# Editing a nanobody against an HNH domain-containing protein

The target, an HNH domain-containing protein from *Zhouia amylolytica*: MQPNNTNTYGNPWSLETRIAVWQKAKKIEGTNPNFVRLDAYGAVIEWKRFGKNSPNGTGWYIEHIVPISQGGTDSINNLHAVQWIPTESDEIEKVQEITRF

The starting nanobody binder, numbered sequentially: EVQLQASGGGFVQPGGSLRLSCAASGYTISDLDMGWFRQAPGKEREFVSAINWKDPSDTYYADSVKGRFTISRDNSKNTVYLQMNSLRAEDTATYYCAPMFGYDYDYDPEEPDYWGQGTQVTVSS

In silico complex, binder last:
Amino acid sequence: MQPNNTNTYGNPWSLETRIAVWQKAKKIEGTNPNFVRLDAYGAVIEWKRFGKNSPNGTGWYIEHIVPISQGGTDSINNLHAVQWIPTESDEIEKVQEITRF
Amino acid sequence: EVQLQASGGGFVQPGGSLRLSCAASGYTISDLDMGWFRQAPGKEREFVSAINWKDPSDTYYADSVKGRFTISRDNSKNTVYLQMNSLRAEDTATYYCAPMFGYDYDYDPEEPDYWGQGTQVTVSS
Repeated sequence: MQPNNTNTYGNPWSLETRIAVWQKAKKIEGTNPNFVRLDAYGAVIEWKRFGKNSPNGTGWYIEHIVPISQGGTDSINNLHAVQWIPTESDEIEKVQEITRF
Repeated sequence: EVQLQASGGGFVQPGGSLRLSCAASGYTISDLDMGWFRQAPGKEREFVSAINWKDPSDTYYADSVKGRFTISRDNSKNTVYLQMNSLRAEDTATYYCAPMFGYDYDYDPEEPDYWGQGTQVTVSS
């Protein structure tokens, strides 16, 4: 089950944490890494769709690598970005080229 | 928890110069497009300048500041700069720095810390 996209205290992620976690995601050659990256599983995520959960979308959330229930913390080392698509309608859209402001 | 701090503002006479600095903490700017914005009292925040993450010579300026302002960055100091020359009364504003994520700098209203506090520039007539 996907998390509520909240830290260990149940609060929204800070901008600092969102940026730091985003910067861990893989850059896509030929694109602007400020707009689009690949999550840990090779799925496309878009910065501005943080917290969006829609079919065929590029929304994303922050996931604890070691779950909270197993003692996982909010340390950046324990966080990564994951594309957020509802399980029943999962589909991954292809990367669009983004090269400038 | 302010992640970007602009500094270097002050009072200056018309024709004078100021250099603004913006240092990031908690994350790096090395793969971020960075921008300067300003807001005068009673006016909307406006774009001033931007600099590309990969090529620091890839810079953009609002028409009102072209030829007078120069944006630069030093990734080793995690800092972006704005050199402001030939200052005019209409440059009076609070100046903000921010990372640029996308073409539209339209931020979610639930992101109140995006802009930080800024630094005041006052050009006395």

All structures and effects here come from a prediction model, not from measurement, and real binding may differ.

## Step 1: Asp33→Gly and Tyr103→Lys

What follows from editing CDR1 and CDR3 together?

The pair is a predicted loss against the parent sequence, the best design so far. Binder Asp33 hydrogen-bonds to target Asn32 and Asn34, while binder Tyr103 rests against target Phe35. The variant cannot be placed confidently, and either edit could be responsible.

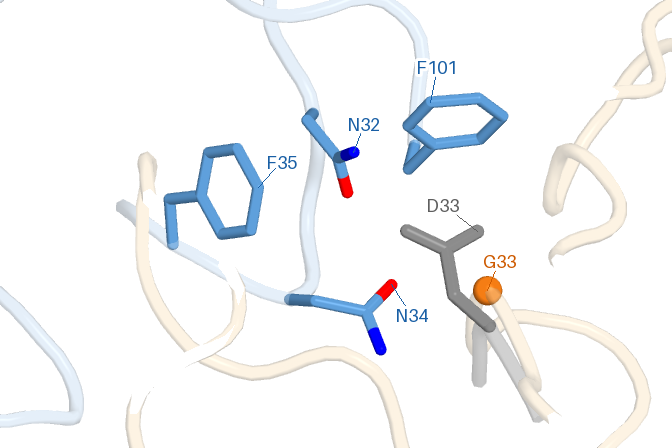
Asp33→Gly, with the old side chain gray, the new residue orange, and target residues including Asn32, Asn34 and Phe35 blue. Only one of the repeated predictions is pictured each time, with dashes for its possible hydrogen bonds; the text counts only contacts that most of the models share.

## Step 2: Thr28→Gln

How does a longer polar residue fare in CDR1?

The prediction is essentially unchanged, so the parent sequence stays. Both residues make a backbone hydrogen bond with target Gln23, which probably depends little on the binder's side chain.

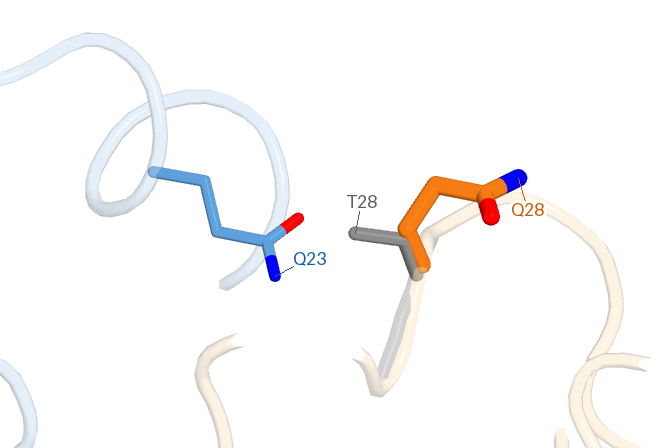
Thr28→Gln beside target Gln23.

## Step 3: Phe101→Leu

What happens when this CDR3 aromatic becomes aliphatic?

The variant is predicted to bind more tightly and becomes the parent sequence. Leucine keeps phenylalanine's contacts with target Ile19, Asn34 and Trp47, and binder Gly102 gains a backbone-to-backbone hydrogen bond with target Asn34. The smaller hydrophobic side chain may let the loop settle closer.

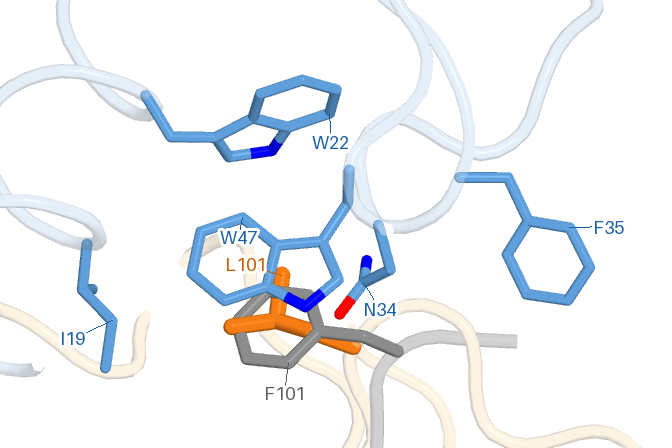
Phe101→Leu among target Ile19, Trp22, Asn34, Phe35 and Trp47.

## Step 4: Leu32→Ile and Tyr114→Leu

How do these hydrophobic replacements in CDR1 and CDR3 compare?

They perform about equally with the parent sequence in silico and are not kept. Binder residue 32 still grazes target Ile19, Gln23 and Asn34, and residue 114 still meets target Leu15. A new salt bridge between binder Asp31 and target Lys27 brings no evident net benefit.

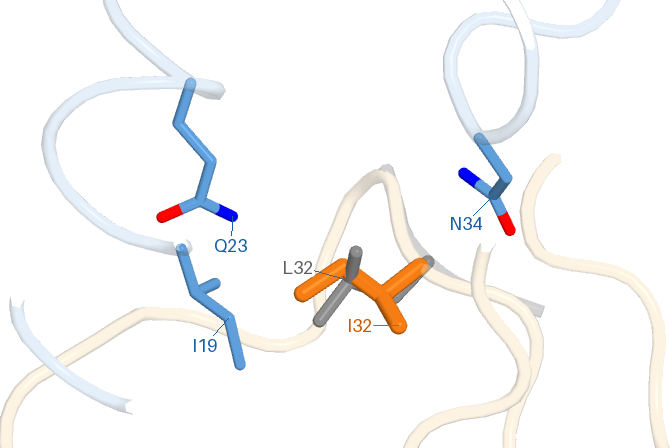
Leu32→Ile near target Ile19, Gln23 and Asn34.

## Step 5: Leu32→Ser and Leu101→His

What if both leucines turn polar?

A large predicted loss follows, with no reliable binding arrangement. Burying a polar histidine against target Ile19 and Trp47 may be costly, and serine may support CDR1 less well, but their effects cannot be separated.

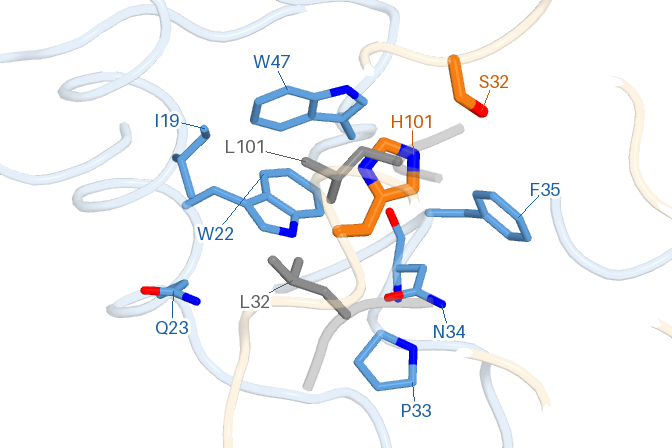
Leu101→His and Leu32→Ser, with target Ile19, Gln23, Asn34 and Trp47.

## Step 6: Leu32→Phe and Asp104→Glu

What comes of enlarging both side chains?

The variant underperforms badly in silico, and its placement is uncertain. In the parent sequence, Leu32 only brushes the target, while Asp104 in CDR3 forms a salt bridge with target Lys48. Glutamate preserves the charge but changes its reach, and phenylalanine adds bulk; either could matter.

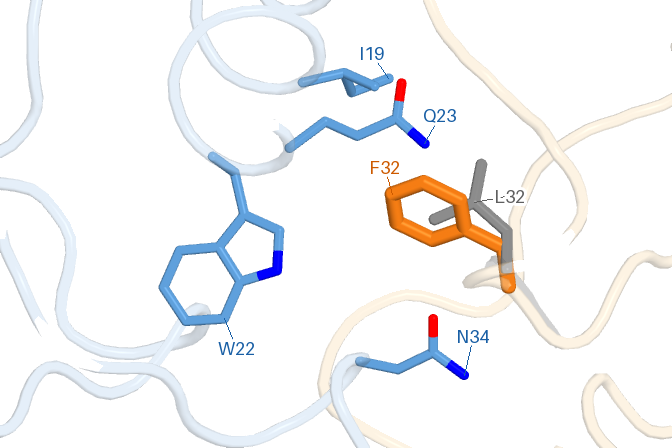
Leu32→Phe near target Ile19, Trp22, Gln23 and Asn34.

## Step 7: Gly26→Ala and Pro99→Ile

What does replacing a CDR1 glycine and a CDR3 proline do?

It yields a predicted gain, and both edits are carried forward. Binder residue 26 still grazes target Glu16 but no longer Ala20, and residue 99 still brushes target Ile19. These faint contacts do not explain the gain. Either edit might act through loop shape.

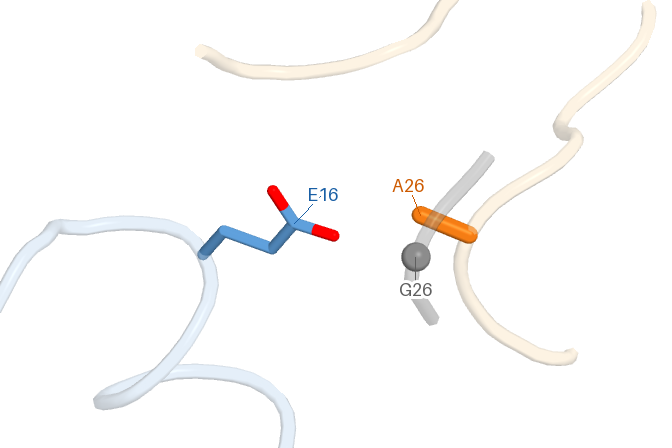
Gly26→Ala beside target Glu16.

## Step 8: Tyr27→His

How does a smaller ring fare in CDR1?

It outperforms by a wide margin in silico and joins the parent sequence. Tyrosine lies against target Ile19, whereas histidine also reaches Glu16 and Ala20. The compact, polar ring plausibly fits this stretch of helix better, with its mix of acidic and hydrophobic side chains.

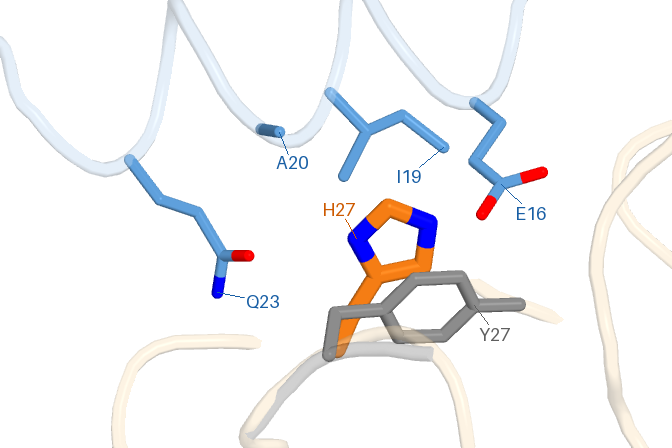
Tyr27→His with target Glu16, Ile19, Ala20 and Gln23.

## Step 9: Leu101→Pro

What is the effect of proline at this CDR3 position?

The variant is predicted to bind much more weakly. Proline touches target Trp47 and makes a backbone hydrogen bond with it, but gives up leucine's contacts with target Ile19 and Asn34. Its short ring probably cannot span the site.

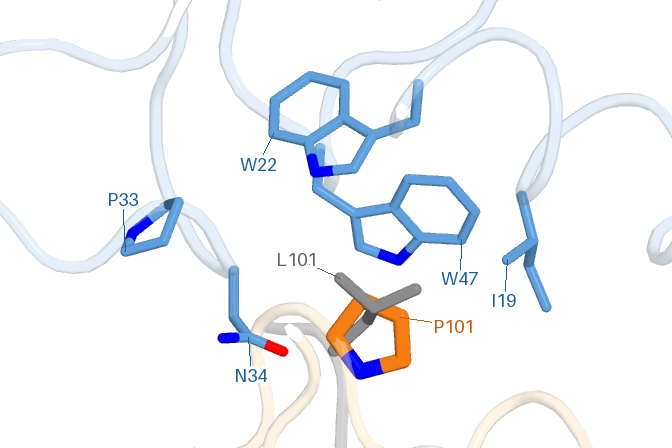
Leu101→Pro among target Ile19, Asn34 and Trp47.

## Step 10: Leu32→Pro

How does proline fare in CDR1?

The result is a large predicted loss, without a dependable pose. In the current parent sequence, Leu32 sits against target Gln23. Proline restricts the backbone and may distort the loop between binder Asp31 and Asp33, both of which hydrogen-bond to the target.

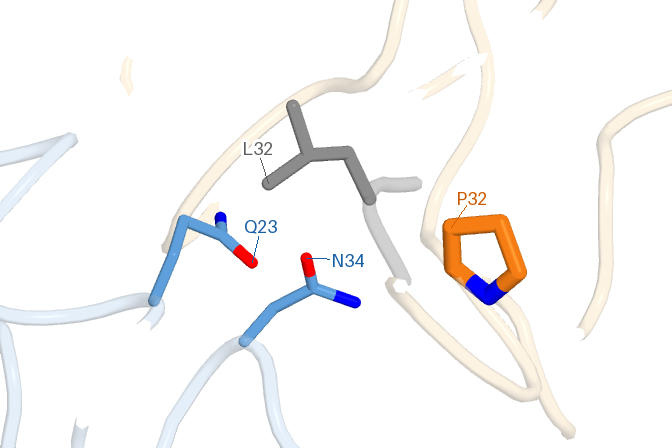
Leu32→Pro near target Gln23 and Asn34.

## Step 11: His27→Val and Asp31→Gln

What happens with valine and a neutral amide in CDR1?

The pair underperforms in silico. Of histidine's target partners, valine retains only Ile19. Glutamine keeps the backbone hydrogen bond with target Asn34 but loses aspartate's salt bridge to Arg37, hydrogen bond to Gln23 and contact with Lys27. Binder Val2 newly touches target Glu16, apparently without making up the difference.

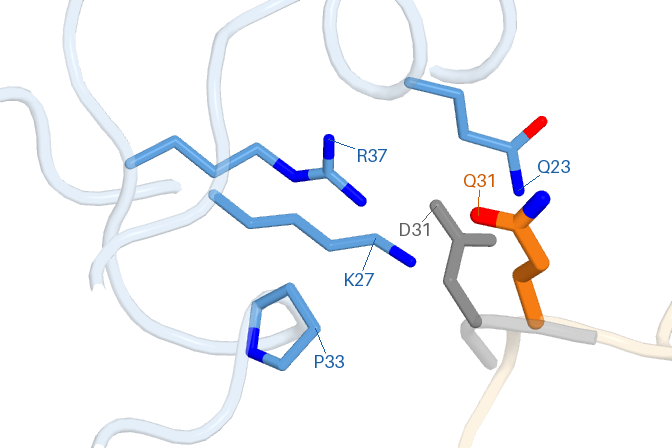
Asp31→Gln with target Gln23, Lys27, Pro33 and Arg37.

## Step 12: His27→Tyr and Leu101→Phe

How do the original aromatics fare alongside Ala26 and Ile99?

Predicted binding is far weaker. Tyrosine keeps target Ile19 but loses Glu16 and Ala20. Phenylalanine has the same partners as leucine, yet the backbone hydrogen bond between binder Gly102 and target Asn34 disappears. This mirrors steps 3 and 8.

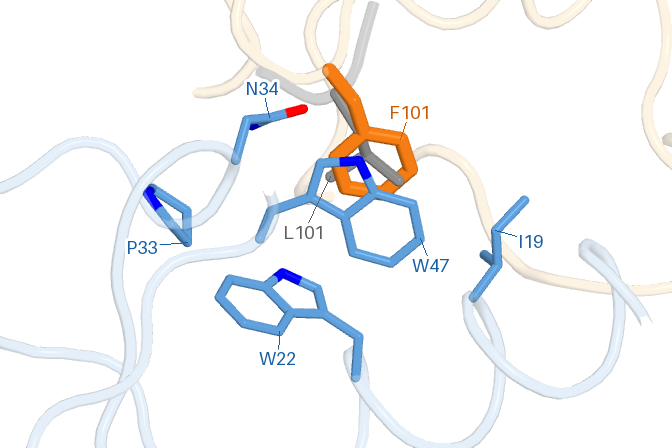
Leu101→Phe among target Ile19, Asn34 and Trp47.

## Step 13: His27→Tyr and Tyr105→Asp

What if that tyrosine comes with an added acid in CDR3?

The combination is a large predicted loss. Binder Tyr27 touches target Glu16 and Ile19 but misses Ala20, and binder residue 105 has no lasting target contact in either form. Step 8 suggests that losing histidine matters, though an indirect effect of Asp105 remains possible.

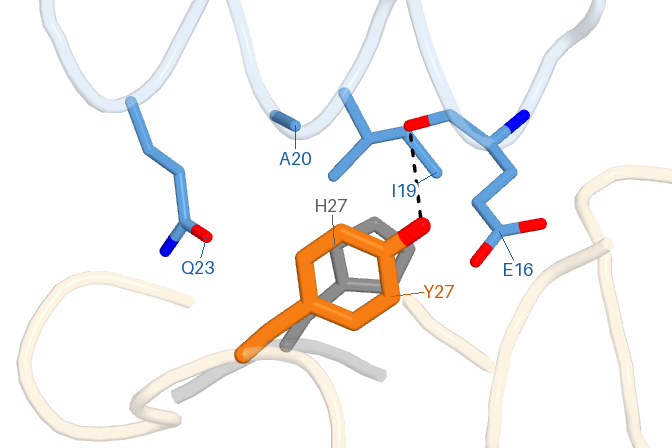
His27→Tyr with target Glu16, Ile19, Ala20 and Gln23.

## Step 14: Leu101→Thr

How does a short, branched, polar residue compare here?

It falls far behind in silico, and the model finds no convincing complex. Threonine probably lacks the reach and hydrophobic surface that leucine offers target Ile19 and Trp47.

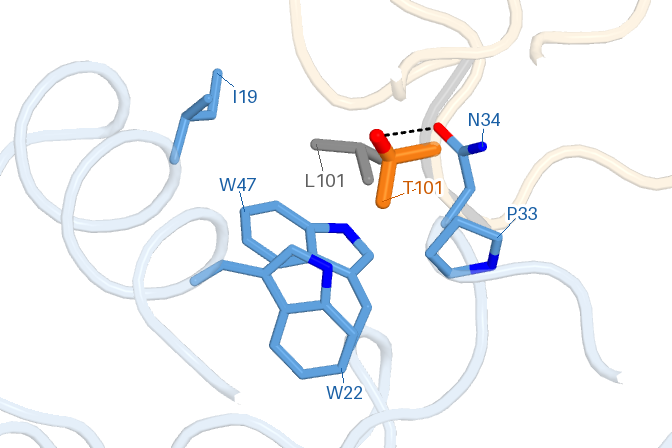
Leu101→Thr among target Ile19, Asn34 and Trp47.

## Step 15: Asp31→Tyr

What does exchanging this CDR1 acid for an aromatic do?

The variant is predicted to bind far more weakly, and its position is unresolved. Aspartate's small, negative side chain suits target Arg37, Lys27 and Gln23. Tyrosine cannot form the salt bridge and may also crowd the site.

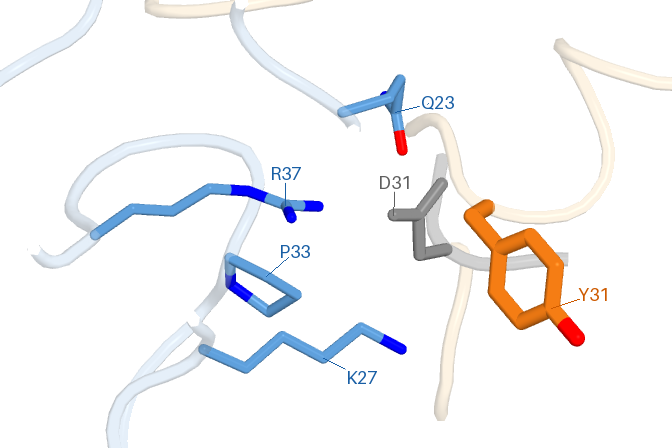
Asp31→Tyr with target Gln23, Lys27, Pro33 and Arg37.

## Step 16: Asp31→Ser and Leu101→Ala

What follows from shortening both side chains?

A large predicted loss results, with no trustworthy pose. Serine has no charge to pair with target Arg37, and alanine offers little surface to target Ile19 and Trp47. Each edit's share is unknown.

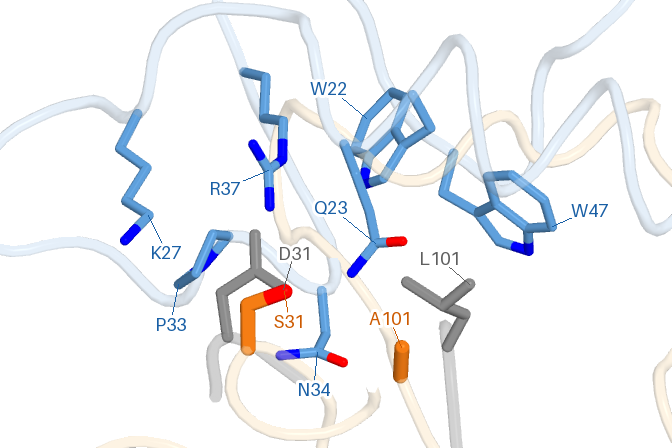
Leu101→Ala and Asp31→Ser, laid onto the parent sequence's pose, with target Gln23, Lys27, Asn34, Arg37 and Trp47.

## Step 17: Leu32→Phe

How does this CDR1 edit behave on its own?

It underperforms heavily in silico. Phenylalanine keeps the contact with target Gln23 and adds Ile19, while binder Asp113 gains a hydrogen bond to target Trp47. These additions do not explain the loss, though the bulky ring may strain the loop.

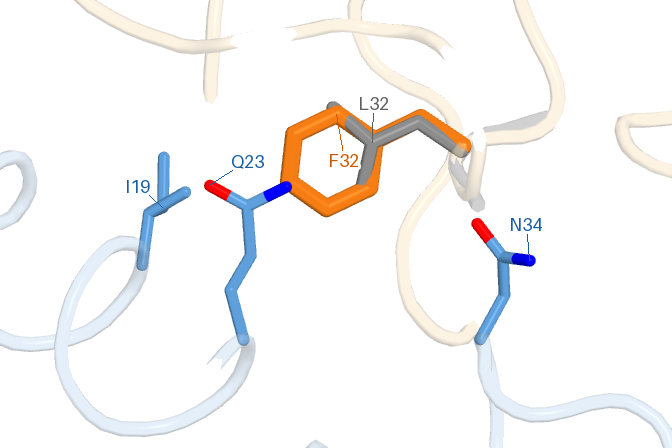
Leu32→Phe near target Ile19, Gln23 and Asn34.

## What this target wants from a binder

The best design carries Gly26→Ala, Tyr27→His, Pro99→Ile and Phe101→Leu. It far outperforms the start in silico, with a confidently modelled interface.

Its sequence: EVQLQASGGGFVQPGGSLRLSCAASAHTISDLDMGWFRQAPGKEREFVSAINWKDPSDTYYADSVKGRFTISRDNSKNTVYLQMNSLRAEDTATYYCAIMLGYDYDYDPEEPDYWGQGTQVTVSS

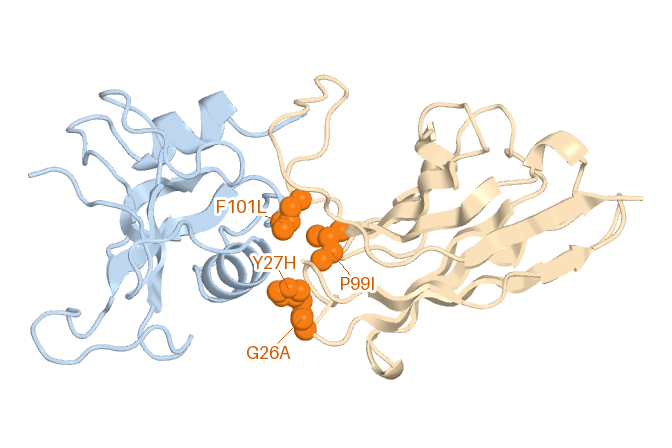
The final complex, with the target pale blue, the binder pale orange and side chains that differ from the start as orange spheres.

The predictions favor histidine at binder position 27, against target Glu16, Ile19 and Ala20. At 101 they favor a medium-sized hydrophobic side chain, leucine, against target Ile19, Asn34 and Trp47, with binder Gly102 bonding to the Asn34 backbone. Phenylalanine does less well there, and proline and threonine do far worse.

At binder position 31 they favor aspartate, paired with target Arg37 and Gln23; every variant replacing it underperforms. Binder Asp33, which hydrogen-bonds to target Asn32 and Asn34, also appears worth keeping, though it is never edited alone. Position 32 seems to need an aliphatic residue such as leucine or isoleucine, with proline and phenylalanine best avoided.

Binder Ala26 and Ile99 are favored as a pair, while position 28 tolerates glutamine. Binder Trp53, against target Lys27 and Pro33, and Tyr114, against target Leu15 and Trp47, round out the modelled interface along with the binder's N-terminus. Throughout, the predictions favor a well-fitting side chain over simply adding contacts.